The binder covers a surface of the target, a MORN repeat variant from Nocardia, built from a sheet of strands and their neighboring loops. Aromatic side chains lie among charged ones on the sheet, and an arginine-rich tail ends the chain.

Target sequence: MKRIDLTVDAVSYADDQRLEHDGEPFTGEVVEQVGGQLVSQQFYVDGIAHGPEREWWADGGRKAEGEMRHGMPVGVHRFWHRNGQLAEEREFDDAGRMIRRRKWDENGDPVEIAAGRRARRGI

Starting antibody Fv: VH: QVQLVQSGGGVVQPGRSLKLSCLASGYISSLFGLNWVKQRPGRGLEWIGRIYLFNNQPHYNQDFKDRFTISRDKSKNTLYLQMNSLRPEDTAVYYCAREDLDYFADWGQGTLVTVSS VL: DIQMTQSPSTLSASVGDRVTITCKASENIDFLLSWYQQKPGKAPKLLIYGASTLQTGVPSRFSGSGSGTDFTLTISSLQPDDFATYYCGQSGVNPFTFGQGTKVEVK

A model of the two together, with the target as the first chain:
């Protein structure tokens, strides 16, 4: 599987928004590093995001995990506070629409706003 | 590691249009947004809107929706603010900002727009 | 829209002072409150998110507290670099809104 490191490699996007490397749609792994620490990881098929997406804090702790399918988020995407506590979950349907969003503070307590209203539904 | 470099702006007459640019570098989660924020001279901050990267769908503060359009050119990794029918009260510094878990973690340097006859 | 009200609008202080700025939301925003610092001619800089979490690289003399509608930014011992304008902002409910700002200036 080919690997692009955005720290040292150049990429471009085609008119149809596919990720390209060396003038062709890219299939493989795309990463970014800061000071030698992996901070992001993505996967592409024919220039379209497809597969796991991951992010890390600069100290190596996990920051975000989720899955892309045909350029859209699917399933549950999770985000963590710097202290390792779960911070947020976003759930997506097969059409890439967000159907649920839950948040927690650094102590793991649920966050509720607008009395549980779906104020952010117009995402 | 995310850097936002802004361009565009300048002095324009009332009723004209202007398009601002914000070039992004570094990784930005497809689930987060790039935002535009307005700051009038000597005034506070006012959110204009956001575009999500995974679907390029803009969301607006209702106060701006009629005259301002947010778009993105993925091939240039550039965020745009199209401002139409400019008025003197649109005179401001305009910032682009990357949203990280609902917080504006990275900001561009700002672009001054002056609407004056 | 959720209105964010900061107090005071202007604060005169000396190096070494303890500075407290308050921010009140017109509706419950739980912990979804951030604090920003802005110096003249510069973009805002994130200091605190989630009401109390210090952004990486921000000095430990800054702290935040509160939840629901009442929030506080504290600078435990003011330094020369801290003379600036401070804004609170909420991002829990669209449209995102900011306080009107608090200018911390030399006494």
């Amino acid at each position: 599987m080919k690997r692009i490191d955005l720290t040292v490699d150049a990429v471009s996007y085609a008119d149809d928004q596919r990720l390209e490397h060396d003038g062709e749609p890219f299939t493989g792994e795309v990463v970014e590093q800061v000071g030698g620490q992996l901070v992001s990881q993505q996967f592409y098929v024919d220039g379209i995001a497809h597969g796991p997406e991951r992010e890390w804090w600069a100290d190596g702790g996990r920051k975000a995990e989720g899955e892309m399918r045909h350029g859209m988020p699917v399933g549950v995407h999770r985000f963590w506070h710097r202290n390792g506590q779960l911070a947020e979950e976003r759930e997506f349907d097969d059409a890439g629409r967000m159907i649920r969003r839950r948040k927690w503070d650094e102590n793991g307590d649920p966050v509720e706003i607008a009395a549980g209203r779906r104020a952010r539904r117009g995402i | 590691q995310v850097q936002l470099v802004q361009s565009g702006g300048g002095v324009v007459q009332p009723g004209r249009s202007l398009k601002l640019s914000c070039l992004a570098s570094g990784y930005i989660s497809s689930l987060f947004g790039l935002n535009w924020v307005k700051q009038r001279p000597g005034r506070g901050l006012e959110w204009i809107g956001r575009i999500y990267l995974f679907n390029n769908q803009p969301h607006y503060n209702q106060d701006f929706k009629d005259r301002f359009t947010i778009s993105r050119d993925k091939s240039k990794n550039t965020l745009y603010l199209q401002m139409n029918s400019l008025r003197p009260e649109d005179t401001a510094v305009y910032y682009c900002a990357r949203e990280d878990l609902d917080y504006f973690a990275d900001w561009g340097q700002g672009t001054l727009v002056t609407v004056s006859s | 829209d959720i209105q964010m009200t900061q107090s005071p609008s202007t604060l005169s202080a000396s190096v070494g002072d303890r500075v407290t700025i308050t921010c009140k939301a017109s509706e419950n925003i739980d912990f979804l409150l951030s604090w920003y610092q802005q110096k003249p001619g510069k973009a805002p800089k994130l200091l605190i998110y989630g009401a109390s979490t210090l952004q990486t690289g921000v000095p430990s003399r800054f702290s935040g507290s509160g939840s629901g509608t009442d929030f506080t930014l504290t600078i435990s011992s003011l330094q020369p670099d801290d003379f600036a304008t401070y804004y609170c902002g909420q991002s829990g409910v669209n449209p995102f809104t900011f306080g009107q700002g608090t200018k911390v200036e030399v006494k």

Numbering is sequential along each chain. Binder residues are marked heavy or light, and unmarked residues belong to the target. All structures are predicted, and every outcome comes from scoring their interfaces, with nothing measured.

## Step 1: CDR-H2 and CDR-L3

The replacements are heavy Q57E in CDR-H2, and light G92Y and light N94D in CDR-L3. Of the old residues, only light G92 reaches the target, grazing I113. The result is a predicted loss, so the starting design remains the baseline. The variant cannot be placed reliably, which leaves no contacts to explain why.

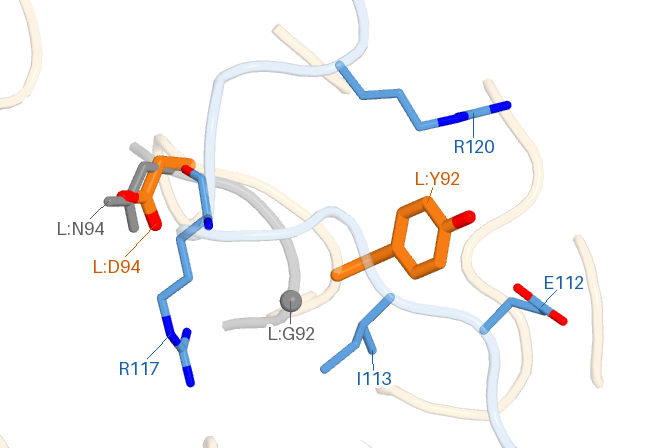
Light G92Y and light N94D near target E112, I113, R117 and R120, with old side chains gray, new ones orange and target residues blue. The close-ups each come from a single predicted structure, whose polar contacts are dashed; the text follows the consensus of the predictions, so the two can differ.

## Step 2: Light position 93

Light V93D puts a charge in CDR-L3 where valine brushes I113. It is predicted to impair binding and is dropped. The modelled pose is too uncertain to suggest a reason.

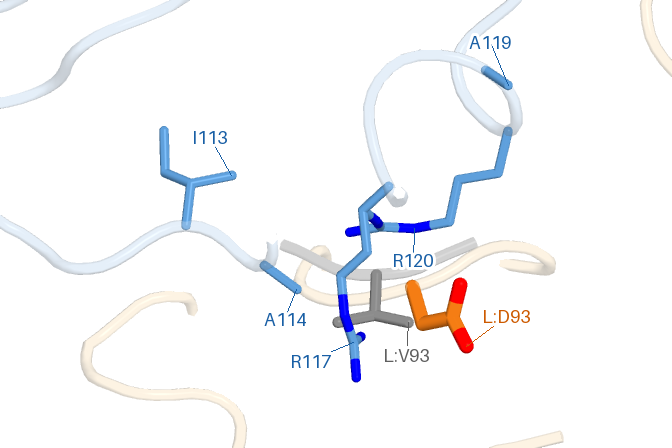
Light V93D with target I113, A114, R117 and R120.

## Step 3: A CDR-L3 pair

Light G92Y and light N94D return on their own, replacing a glycine that grazes I113 and an asparagine with no stable partner. The pair is inferior to the baseline by the score. Again no dependable pose emerges, but the loss evidently does not require heavy Q57E.

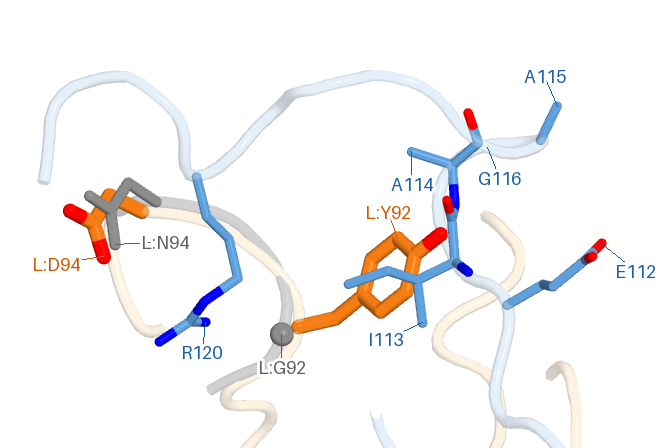
Light G92Y and light N94D overlaid on the baseline pose, beside target E112 through G116 and R120.

## Step 4: Light position 56

Light T56I removes a CDR-L2 threonine that hydrogen-bonds to R82. Predicted binding is essentially unchanged, and the baseline stands. Isoleucine has no hydroxyl and only skims R82, suggesting that this bond contributes little.

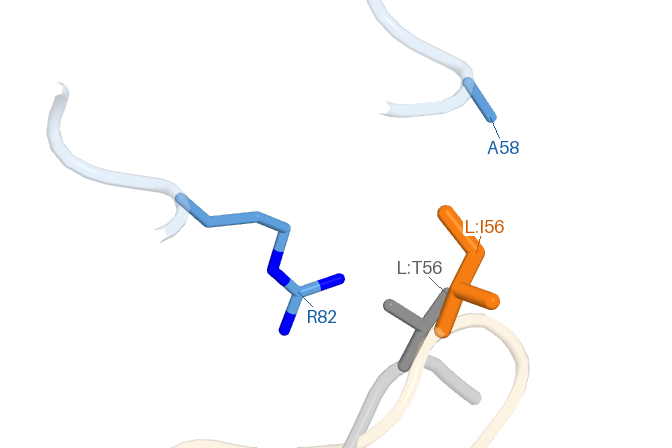
Light T56I beside target A58 and R82.

## Step 5: CDR-H1 and CDR-L3

Heavy S29N in CDR-H1 joins light V93D and light N94D. The old serine lightly touches E55, the valine brushes I113, and the asparagine has no regular contact. Together the replacements give a large predicted gain and become the baseline.

Heavy N29 hydrogen-bonds to E55, plausibly through its longer reach. Both aspartates form salt bridges with R121, and light D93 also rests against R117, while light L32 leaves I113. Acids suit this basic tail, yet each has already appeared in a losing variant. Any benefit from them seems to depend on context, and no single replacement can take the credit.

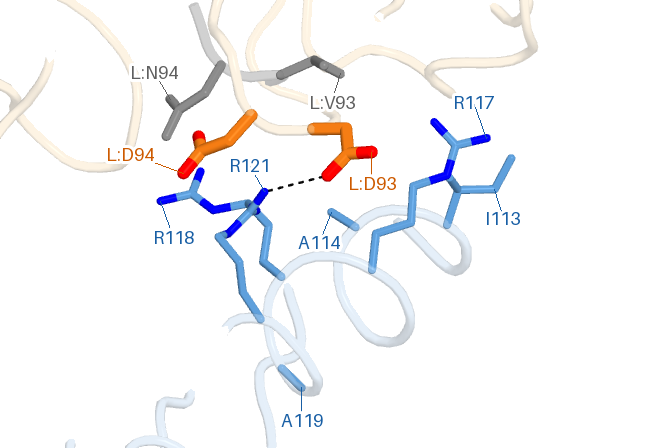
Light V93D and light N94D with target I113, R117 and R121.

## Step 6: Light position 30

Light D30Q neutralizes a CDR-L1 residue that lies against V111 and hydrogen-bonds to the E112 backbone. By the score it is about level with the baseline, which is kept. Glutamine preserves both contacts and adds packing on E112, while heavy Y52 meets I123. The charge appears dispensable.

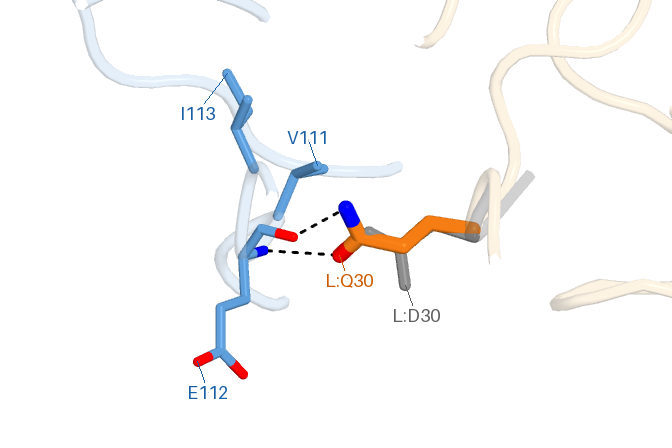
Light D30Q near target V111, E112 and I113, with the old binder overlaid on the new pose.

## Step 7: CDR-H3 and CDR-L1

Heavy L101R in CDR-H3 comes with light N28D and light L32I in CDR-L1. Heavy L101 packs against F79 and E88, light N28 grazes I113 and R117, and light L32 contacts K103, V111 and A114. A predicted loss follows, and the set is discarded.

The arginine keeps F79 and hydrogen-bonds to the W80 backbone, and the backbone of light D28 bonds to R117. Light I32, however, retains only K103. Lost packing may outweigh the contacts gained here and elsewhere, though the three effects cannot be separated.

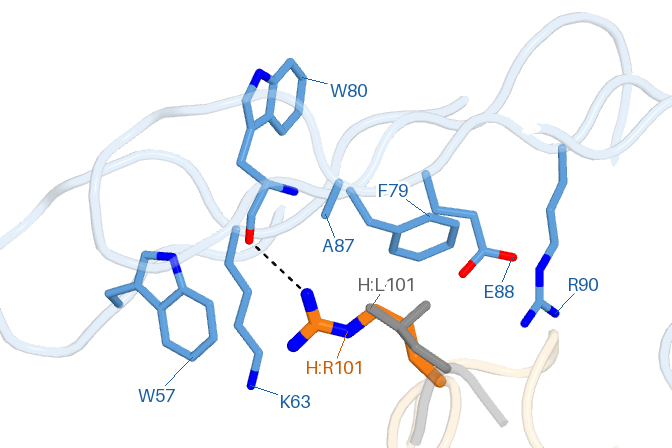
Heavy L101R among target F79, W80, E88 and R90.

## Step 8: A CDR-H2 pair

Heavy F54Y alters a ring lying on M72 and P73, and heavy Q57E alters a residue with no lasting contact. The pair is predicted to improve binding and is carried forward.

The tyrosine sits against P73 and F92, while heavy E57 still has no partner, and a salt bridge from light E27 to R117 disappears. A better fit to the nonpolar patch is a reasonable explanation, but a longer-range effect of the added charge is also possible.

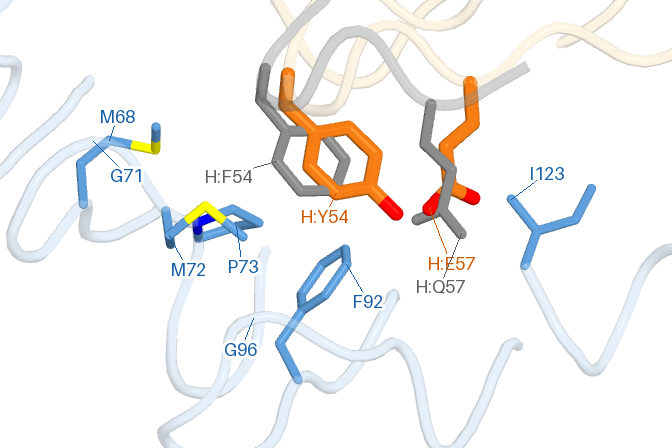
Heavy F54Y and heavy Q57E with target M72, P73, F92 and G96.

## Step 9: Three light-chain sites

Light Y49K in the framework accompanies light T56A and light G92Y. The old tyrosine and threonine both hydrogen-bond to R82, and the glycine faintly contacts I113, R117 and R120. This combination is superior by the score and becomes the baseline.

Both bonds to R82 vanish, light Y92 leans on I113, and the pose shifts. Hydrogen bonds form from heavy Y27 to E55, heavy Y54 to the G96 backbone, and the heavy L101 backbone to K103. Meanwhile heavy D100 loses its salt bridge to K63, and light T53 its bond to E106. Since light G92Y also appears in earlier losses, the gain may reflect the whole rearrangement.

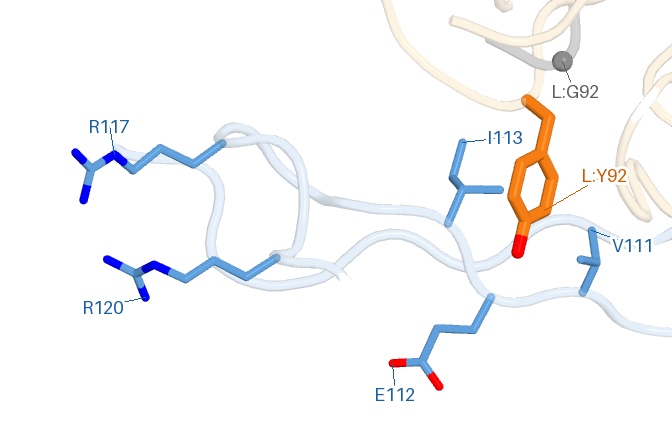
Light G92Y beside target E112, I113, R117 and R120.

## Step 10: Light position 49

Light K49Y restores tyrosine where lysine makes no consistent contact. The reversal brings a predicted gain and is kept.

The tyrosine only brushes W57 and R82, but the pose moves again. Heavy Y54 trades M72 and G96 for F92, the backbone of heavy Q1 bonds to E32, and heavy Y27 loses its hydrogen bond to E55. The ring may help mainly by positioning the binder. Step 9 thus seems to gain despite its lysine, showing how a favorable set can hide an unfavorable member.

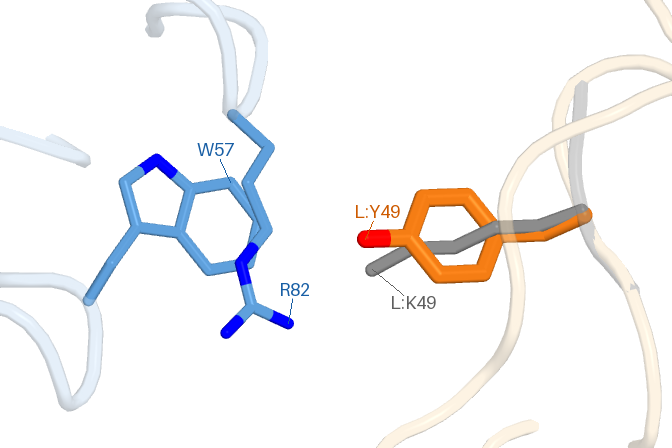
Light K49Y near target W57 and R82, with the old binder overlaid on the new pose.

## Step 11: Heavy 54 and light 91

Heavy Y54R replaces the ring on P73 and F92, while light S91T changes a CDR-L3 serine that just reaches R117. The predicted loss is large, and neither is kept.

Arginine holds P73 and bonds to the G96 backbone but gives up F92. The backbone of light T91 bonds to R118, and the binder shifts, losing heavy-chain contacts with E32 and Q17. A flexible, charged side chain probably covers the nonpolar patch poorly, although the threonine may share responsibility.

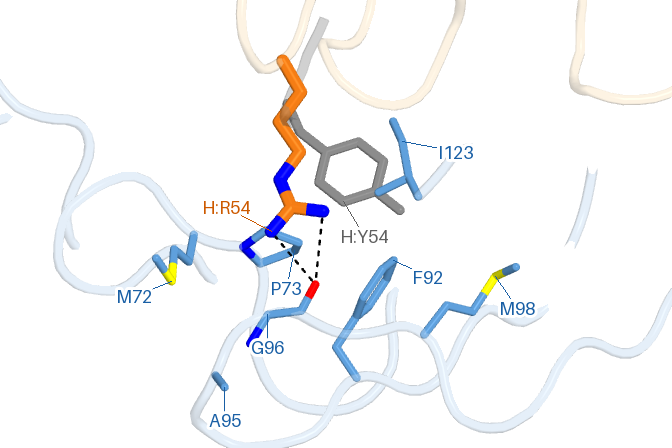
Heavy Y54R with target P73, F92 and G96.

## Step 12: Light position 96

Light F96E puts an acid in CDR-L3 where phenylalanine lies against R117. The prediction hardly moves, so the baseline holds. Glutamate forms a salt bridge with R117, and the light S91 backbone adds a hydrogen bond to it. Charge pairing, which carries a cost in shedding water, apparently just offsets the lost ring contact.

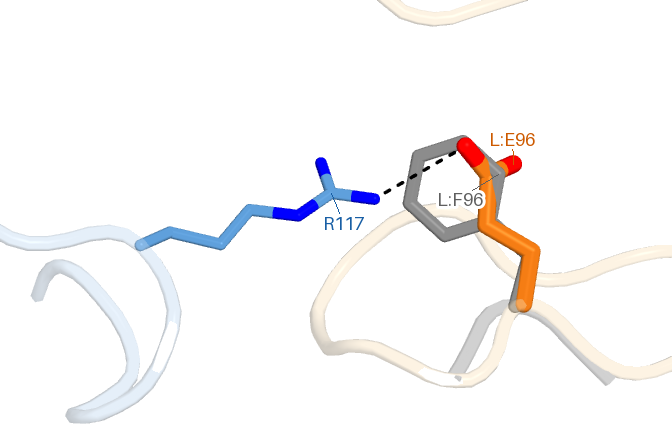
Light F96E beside target R117.

## Step 13: CDR-H1 and CDR-L1

This step combines heavy N29Y, heavy L31V and light L32Y. Heavy N29 bonds to E55, heavy L31 nestles among P73, H77, F79 and F92, and light L32 touches K103. The variant is far inferior by the score and is set aside.

Heavy Y29 loses E55 but contacts E53, A64, G66, H77 and F79. The shorter heavy V31 loses H77, and light Y32 adds V111. Elsewhere, heavy D102 parts from R117 and light F31 from H81. The added bulk may disturb a good fit, even while creating contacts.

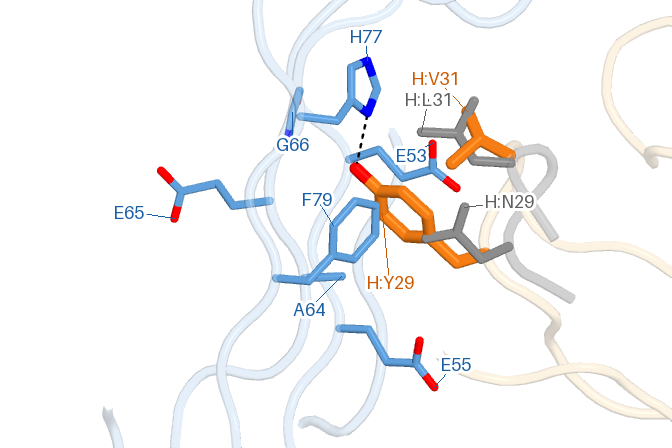
Heavy L31V and heavy N29Y with target E53, E55, H77 and F79.

## Step 14: Sites in three loops

Heavy S30Q, heavy D100S and light F96G replace a serine grazing M68, an aspartate salt-bridged to K63, and the ring against R117. They are predicted to impair binding greatly and are not adopted.

Glutamine still only skims M68, and both smaller residues lose their partners. Heavy D102 again loses R117, and light F31 loses H81. Because step 9 gains without the K63 bridge and step 12 tolerates glutamate at light 96, a weakened hold on R117 is a plausible cause, though it is not isolated.

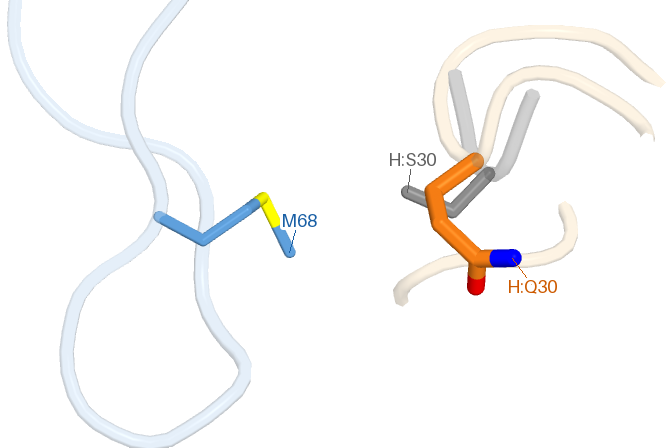
Heavy S30Q beside target M68.

## What the target wants

The best design overall comes from step 10 and is far superior to the start by the score, with a confidently predicted interface. Its heavy chain carries S29N, F54Y and Q57E, and its light chain T56A, G92Y, V93D and N94D.

Final sequence: VH: QVQLVQSGGGVVQPGRSLKLSCLASGYINSLFGLNWVKQRPGRGLEWIGRIYLYNNEPHYNQDFKDRFTISRDKSKNTLYLQMNSLRPEDTAVYYCAREDLDYFADWGQGTLVTVSS VL: DIQMTQSPSTLSASVGDRVTITCKASENIDFLLSWYQQKPGKAPKLLIYGASTLQAGVPSRFSGSGSGTDFTLTISSLQPDDFATYYCGQSYDDPFTFGQGTKVEVK

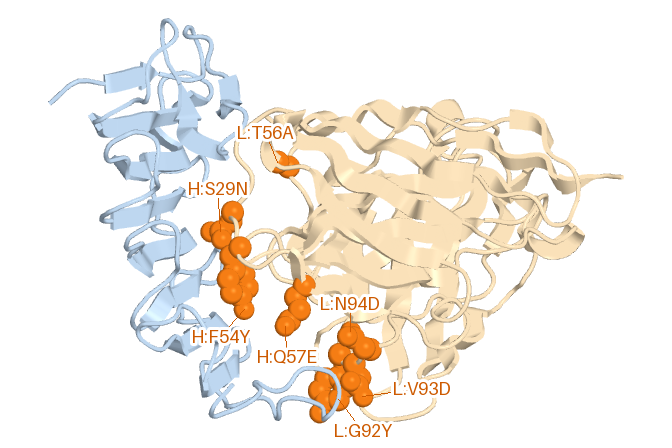
The final complex, with the target pale blue, the binder pale orange and side chains that differ from the start as orange spheres.

The predictions favor nonpolar cover over P73, F79 and F92, supplied by leucines at heavy 31 and heavy 101 and rings at heavy 32 and heavy 54. Nearby, E55 takes packing from heavy Y27 and a hydrogen bond from a compact amide at heavy 29.

Along the tail, they favor light Y92, light D93 and light D94 in the company of heavy N29. R117 is held by salt bridges from light D94 and heavy D102, with either a ring or an acid at light 96. Tyrosine is preferred to lysine at light 49, while light 30 and light 56 tolerate the changes tried.

They disfavor sets that put arginine on the nonpolar patch, enlarge heavy 29 while trimming heavy 31, or strip away partners of R117 and K63. Those warnings rest on combined replacements, so each is firmer for the set than for any one position.